Researcher: This site on Ech hydrogenase subunit D, from Sporobacter termitidis, mixes exposed aromatic and aliphatic side chains with scattered charges and open backbone. How does an 84-residue minibinder cover the greasy parts while satisfying the polar ones?

The target sequence is MQTETVETGGLYARVAVLASWGYRLVQISCTKTDSGMELTYSFEKDYEILHLRTYWTEDGTIPSIQALYWCAFIYENEIAELFGVTVADMAVDFKGQLYKTARPSPFGAGITIQEA

The starting binder is QKTLTGHHRIENGILYRIFTDEDGEQLELVADYPDLEMYLVDEDGNELPDDADPRDPNVYVLARVRIDGEIIEERFRARDLNVR

Predicted complex (target, then binder):
Amino acid sequence: MQTETVETGGLYARVAVLASWGYRLVQISCTKTDSGMELTYSFEKDYEILHLRTYWTEDGTIPSIQALYWCAFIYENEIAELFGVTVADMAVDFKGQLYKTARPSPFGAGITIQEA
Amino acid sequence: QKTLTGHHRIENGILYRIFTDEDGEQLELVADYPDLEMYLVDEDGNELPDDADPRDPNVYVLARVRIDGEIIEERFRARDLNVR
Repeated sequence: MQTETVETGGLYARVAVLASWGYRLVQISCTKTDSGMELTYSFEKDYEILHLRTYWTEDGTIPSIQALYWCAFIYENEIAELFGVTVADMAVDFKGQLYKTARPSPFGAGITIQEA
Repeated sequence: QKTLTGHHRIENGILYRIFTDEDGEQLELVADYPDLEMYLVDEDGNELPDDADPRDPNVYVLARVRIDGEIIEERFRARDLNVR
């Protein structure tokens, strides 16, 4: 298991390399930090798992990877809606209206989402 | 600190998001975006039952949605959405 930390400005390019090497996107997870969010993009190829990790702050943006992995549309809209992350250039953008929720950004500090 | 473990469920064209906490309690969210439909399909695009094995590489999700007046339709493997 390998974890690589990348700047948000280099995230898309790094994901594009993994896509070209035939990795599949497993999940996007989001964990609240003191100044924003830790985002982890998990990829798999031939039973090997690789994680890309980046840190978002409230005045920043995260580039959408939907152009590389269409299935990311659900995860990206989810983290934007539930955690308030600003994701730029989403081809499929539900504008915070994907889920029926009682309040905006309902997940606060101390919540981590993993995929089963 | 609380960890939620998530998966998706597709039933009758509707996407559900299920989070389970460490005590086994579940939170269910329903995708309620207008004109969003998601179905399990085979490689040829024929609809599969909702309980088809999403880890089978031949099981796909067909997603259809209207965004800004345009119909977007895409297919991807069901395992990439962690469907259960």

Modeller: Its sheet and loops lie against a target helix and the neighbouring loops. All structures and outcomes here are model predictions, untested by experiment. Each variant is built on the best design so far, the template, and compared with it. Swaps always name binder residues.

Researcher: Take K2R+A63M. K2 pairs its backbone with target G110 and T112, while A63 just grazes target F73.

Modeller: Predicted binding is improved, and this becomes the template. R2 keeps the same backbone bonds, and M63 reaches target F73 and V92. The longer nonpolar side chain probably fills spare room, though the swaps are not tested separately.

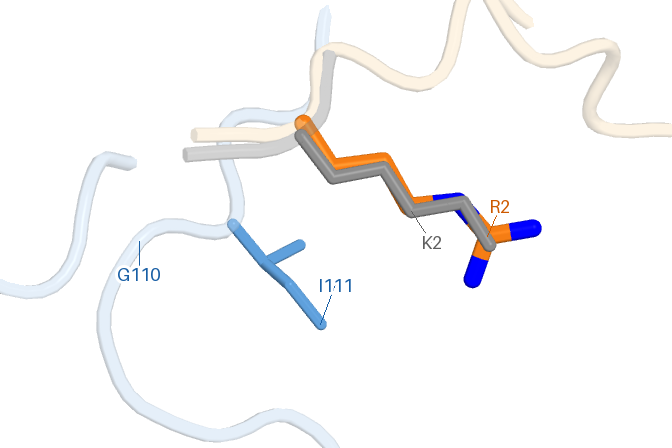
K2R beside target G110 and I111, with the old side chain gray, the new one orange and target residues blue. In every panel, a dashed line is a polar contact in that particular model; only those that persist from model to model count as bonds in the text.

Researcher: What about G6E+E74R? G6 makes backbone hydrogen bonds to target Q114 and A116, and E74 rests against target W70.

Modeller: The variant ranks far lower, with no reliable placement on the target. Glycine may allow a backbone shape that glutamate resists, or the charge reversal at 74 may be responsible.

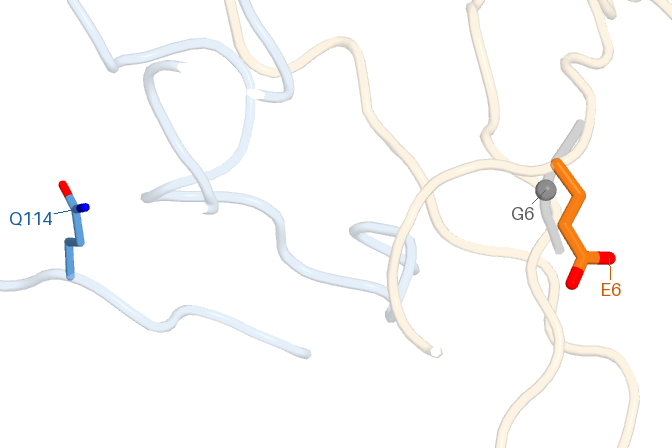
G6E shown with target Q114.

Researcher: In Q1T+V30Y, the old Q1 brushes target G110, and V30 pairs its backbone with target K100.

Modeller: This pair is predicted to impair binding. T1 settles against G110, and Y30 keeps the backbone bond while leaning on K100. However, binder L4 loses target I113 and binder T5 loses target Q114. The added contacts bring no net benefit, for reasons that remain unclear.

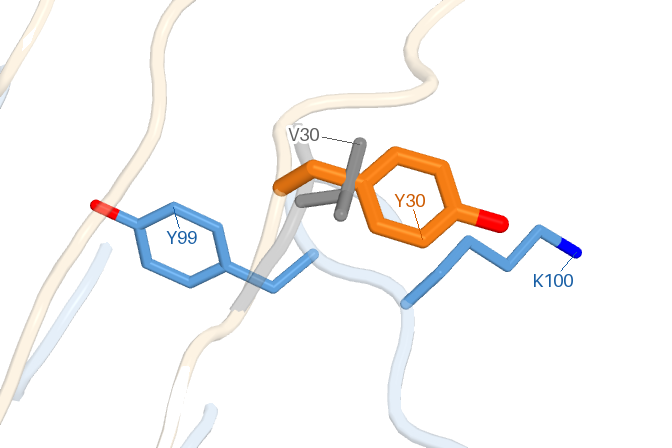
V30Y near target Y99 and K100.

Researcher: How does D68L+F76R fare? D68 forms a salt bridge with target K95, and F76 lies against target W70, C71 and F73.

Modeller: Predicted binding is greatly reduced, and the binder's position becomes uncertain. Leucine cannot form the salt bridge, and arginine brings a charge to an aromatic patch. Either could be costly.

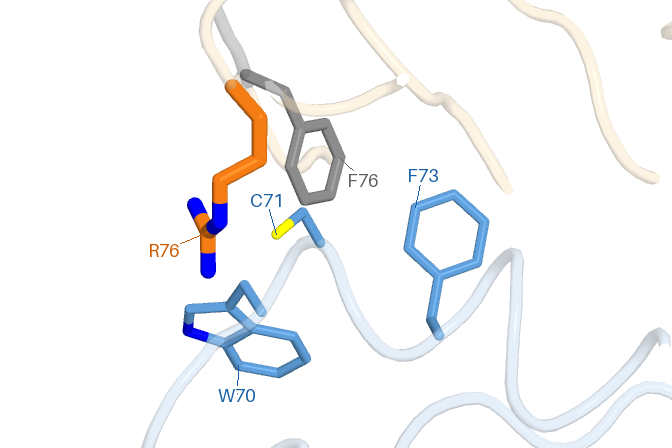
F76R with target W70, C71 and F73, the variant overlaid on the earlier design's pose.

Researcher: Consider L15E+L29F. L15 only skims target I74, whereas L29 nestles against target L82 and Y99.

Modeller: It ranks much lower, without a dependable bound structure. Glutamate may be poorly solvated beside I74, and phenylalanine may not fit the space that leucine occupies.

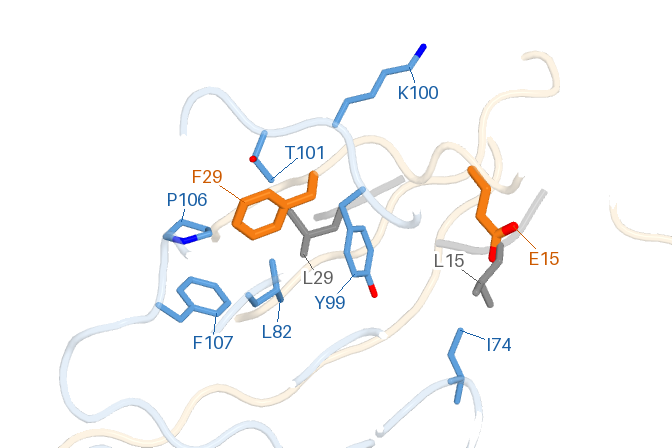
L29F and L15E among target I74, L82, Y99, K100, T101, P106 and F107.

Researcher: And T3D+I72M? T3 contacts target Q114, and I72 contacts target V92.

Modeller: The pair is predicted to impair binding severely, leaving no trustworthy arrangement to inspect. Isoleucine's branched side chain suits a strand, so methionine might weaken that support, but the new charge at 3 could also matter.

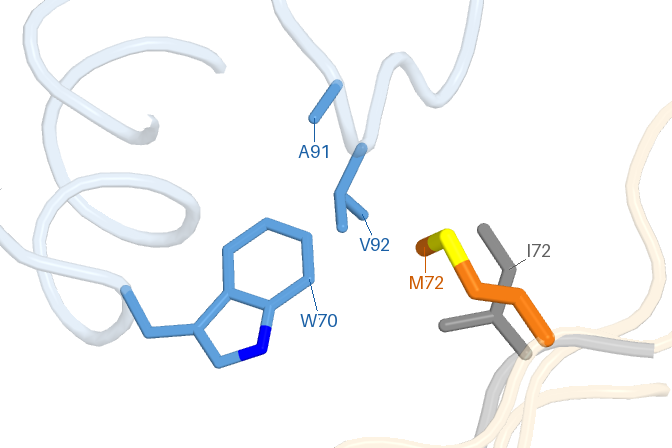
I72M near target W70, A91 and V92.

Researcher: In L36K+L81I, the old L36 touches target F94, and L81 sits against target C71 and I74. What happens?

Modeller: Predicted binding is sharply reduced. Both new residues keep those partners, although binder F76 loses target W70 and binder L4 loses target I113. The contacts explain little of so large a drop. A charge beside F94, or branching closer to the backbone at 81, may fit poorly.

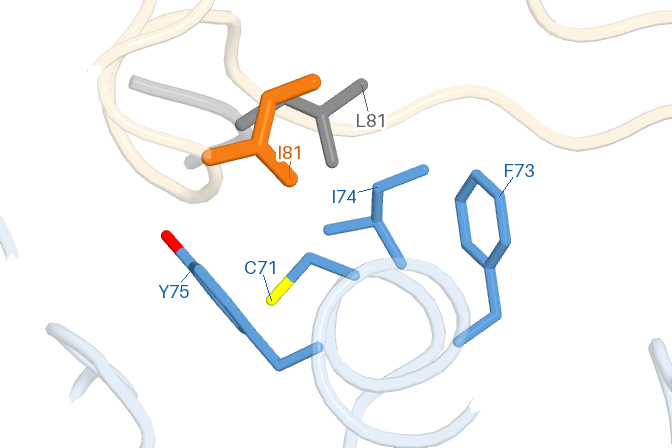
L81I beside target C71, F73, I74 and Y75.

Researcher: What of I72Y+L81Y, replacing the isoleucine against target V92 and the leucine against target C71 and I74?

Modeller: That ranks far below the template. Y72 adds target W70 and A91, hydrogen bonding to the A91 backbone, and Y81 adds target F73. Binder L4 and T5 again lose target I113 and Q114. The rings touch more surface, but perhaps at the cost of strain.

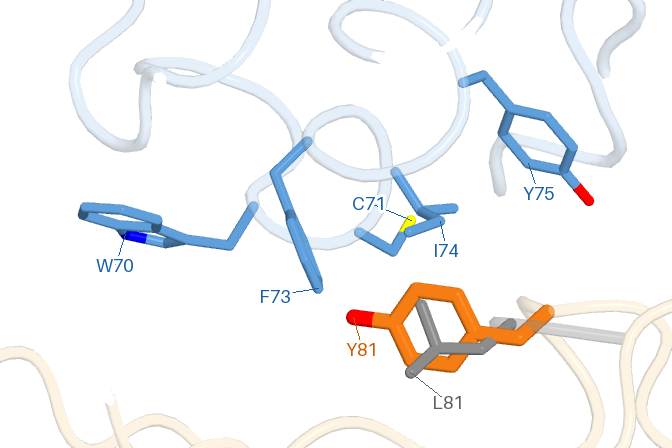
L81Y with target W70, C71, F73, I74 and Y75.

Researcher: Take G6S+D32P. G6 bonds to the backbone of target Q114 and A116. D32 bonds to the backbone of target L98 and touches target K100.

Modeller: Predicted binding is strongly reduced. S6 keeps its backbone bonds and adds a hydrogen bond to target E115. P32 still touches K100 but loses the bond to L98. Proline has no amide hydrogen to donate, which makes it a plausible cause, though both variants that replace G6 rank lower.

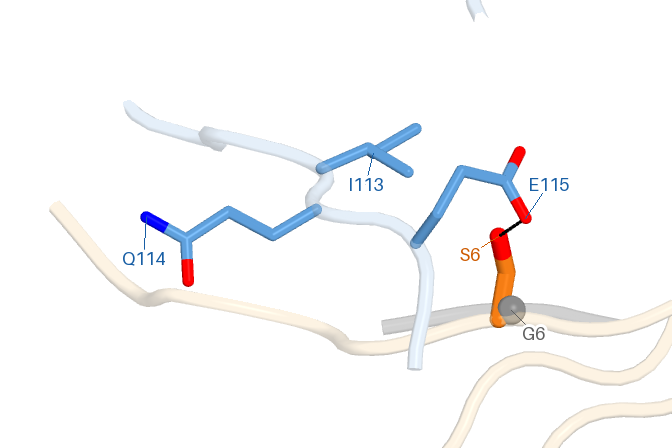
G6S alongside target I113, Q114 and E115.

Researcher: How about H7G+Y33N? H7 has only glancing contact with target E115, while Y33 lies against target F94 and Q97.

Modeller: This is predicted to impair binding greatly. G7 makes no lasting target contact, and N33 still touches F94 while hydrogen bonding to the Q97 backbone. That bond may be poor compensation for an aromatic ring, and glycine could also loosen the binder's first strand.

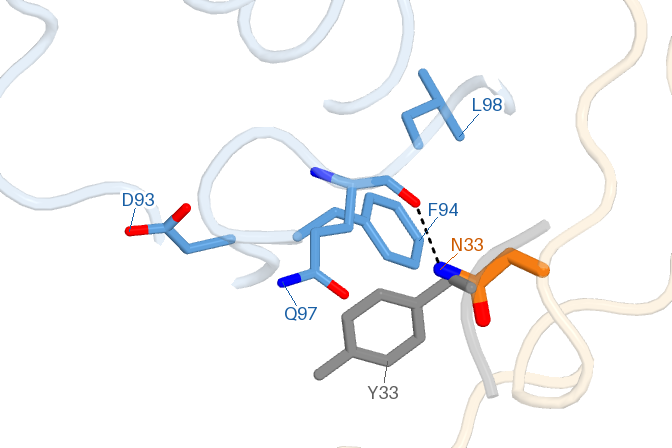
Y33N near target D93, F94, Q97 and L98.

Researcher: In R79N+L81I, the old R79 sits against target R24, positive beside positive, and L81 contacts target C71 and I74.

Modeller: The variant ranks far lower, and its docking is uncertain. Removing a likely repulsion is not enough here. L81I appears in an earlier large drop too, which casts suspicion on it without isolating it.

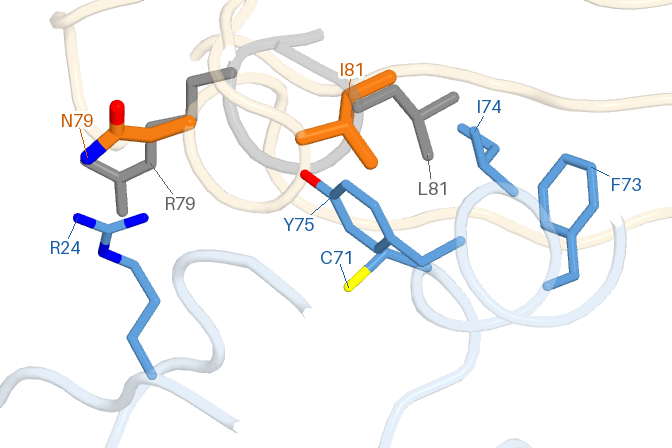
L81I and R79N with target R24, C71, F73, I74 and Y75.

Researcher: What about F19Y+L40F? F19 meets target L82, F107 and I113, and L40 has no persistent target contact.

Modeller: Predicted binding is improved, so both swaps join the template. Y19 keeps the same partners, and F40 stays off the target. Elsewhere, binder H8 gains a hydrogen bond to target E78 and binder L15 engages target I74 and Y99, while binder T5 loses target Q114. A small adjustment of the fold might explain the gain, but neither swap can take the credit alone.

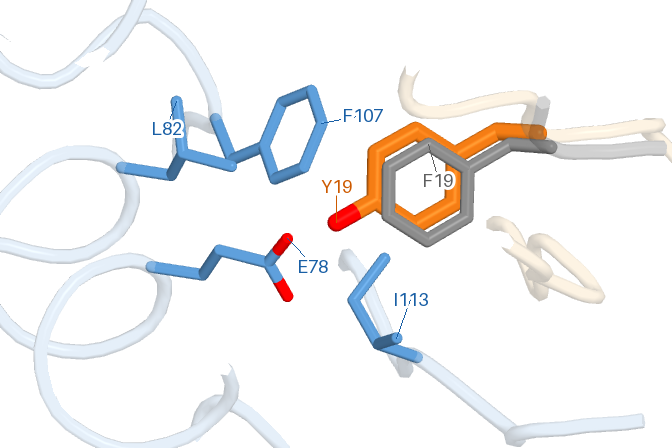
F19Y beside target E78, L82, F107 and I113.

Researcher: Consider L29H+L36V. L29 rests against target L82 and Y99, and in this template L36 lightly brushes target L98.

Modeller: Predicted binding is heavily reduced, with no convincing bound arrangement. Both variants that put a ring at 29 lose their placement, suggesting that the spot prefers leucine's shape, although each carries another swap.

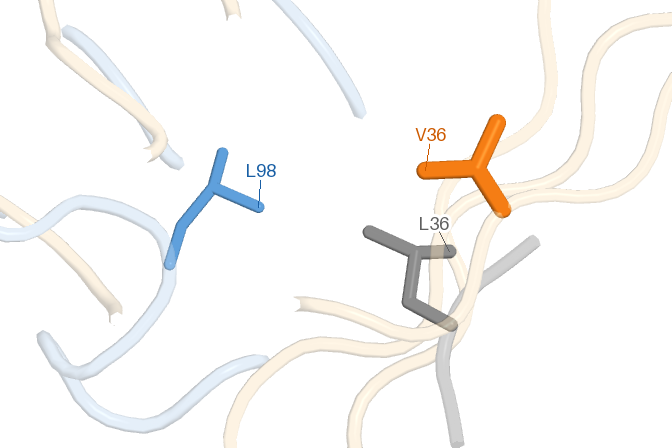
L36V near target L98, the variant overlaid on the earlier design's pose.

Researcher: And V30T+F76Y? V30 pairs its backbone with target K100, and F76 covers target W70, C71 and F73.

Modeller: It ranks higher and becomes the template. T30 and Y76 keep those contacts, while binder Q1 gains target F107 and binder M63 regains target V92. Both swaps roughly preserve shape while introducing a hydroxyl, which may suit partly exposed positions. Neither shows a new hydrogen bond to the target, so the cause is uncertain.

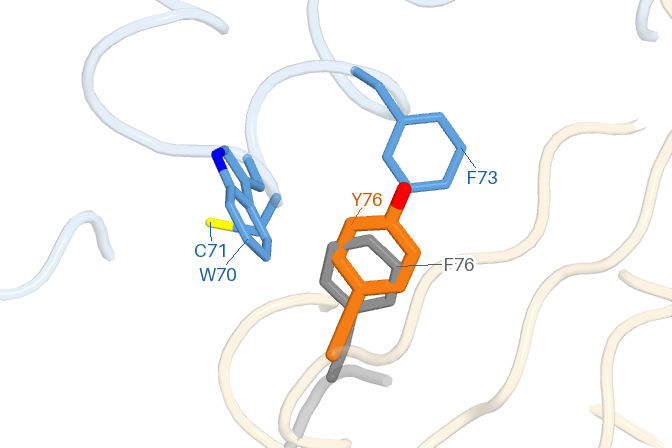
F76Y against target W70, C71 and F73.

Researcher: How does D68S+L81F compare? D68 makes the salt bridge to target K95, and L81 touches target C71 and I74.

Modeller: Predicted binding is reduced. S68 has no stable target contact, and F81 keeps I74 but trades C71 for target Y75. The binder also shifts: its R2 backbone, paired with target K32 in this template, pairs with target T112 instead. The lost salt bridge or the bulkier ring could be responsible.

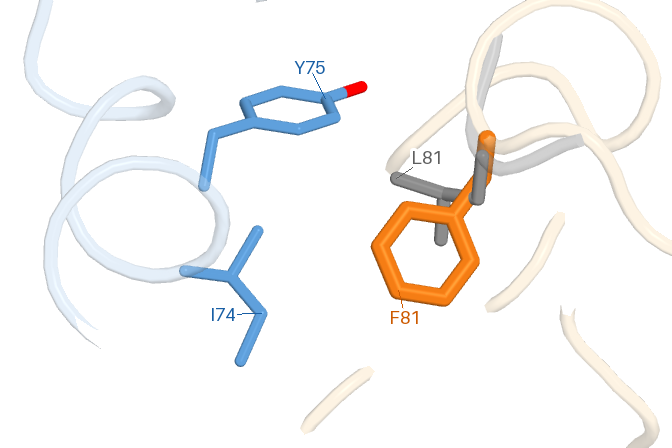
L81F with target I74 and Y75, the old binder overlaid on the new pose.

Researcher: What about Q1E+Y33S? Q1 lies against target F107, and Y33 against target F94 and Q97.

Modeller: The variant ranks much lower. E1 moves to target G110, and S33 scarcely reaches F94 or Q97. The pose changes, with binder residues 2 to 4 giving up hydrogen bonds to target K32, T31 and C30. As with asparagine, a small polar residue at 33 probably leaves F94 poorly covered, though Q1E may contribute.

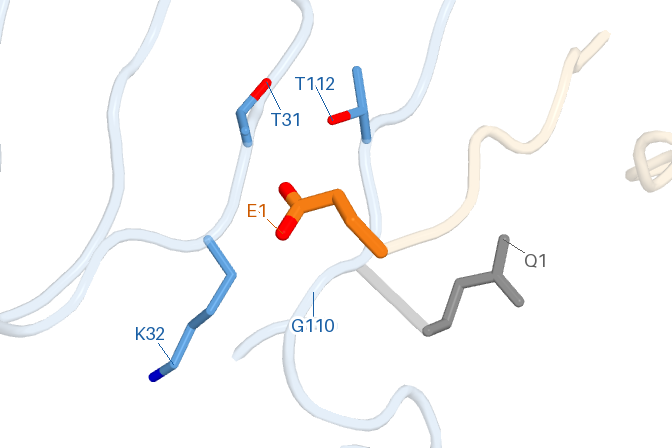
Q1E with target T31, K32, G110 and T112, the old binder overlaid on the new pose.

Researcher: Which design comes out best overall?

Modeller: The one carrying K2R+A63M+F19Y+L40F+V30T+F76Y. It ranks far higher than the start, and its interface is predicted with confidence.

Its sequence is QRTLTGHHRIENGILYRIYTDEDGEQLELTADYPDLEMYFVDEDGNELPDDADPRDPNVYVLMRVRIDGEIIEERYRARDLNVR

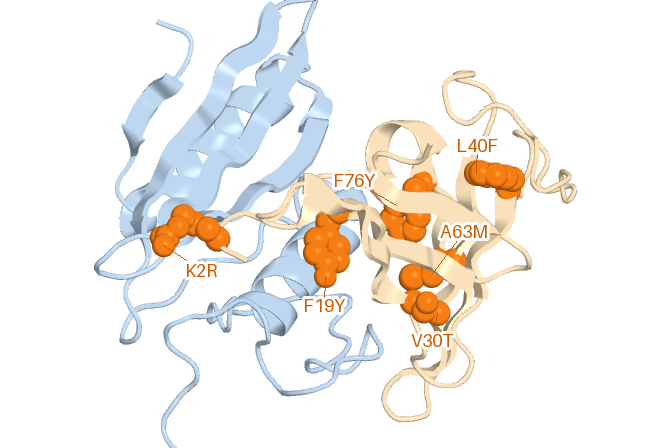
The whole final complex, with the target pale blue, the binder pale orange and the side chains that differ from the start as orange spheres.

Researcher: So what does this target want from a binder?

Modeller: The predictions favor nonpolar cover of the right shape. That means binder aromatics at 76 against target W70, C71 and F73, at 33 against target F94, and at 19 against target F107. It also means aliphatic side chains: binder L29 at target L82 and Y99, L81 at target C71 and I74, L15 at target I74 and Y99, M63 at target F73 and V92, and I72 at target V92.

Around these, the favored design pairs binder R17 and H8 with target E78, binder D68 with target K95, and binder D80 with target R24. Backbone bonds join binder 30 and 32 to target K100 and L98, and binder 2 and 4 to target K32 and C30, although that terminal pairing varies between models.

The predictions argue against new charges on the greasy patches, proline at 32, small polar residues at 33, and replacing G6 or reshaping 29, 72 or 81, even when contacts are added. Since every swap comes with a partner, these position-by-position preferences remain inferences.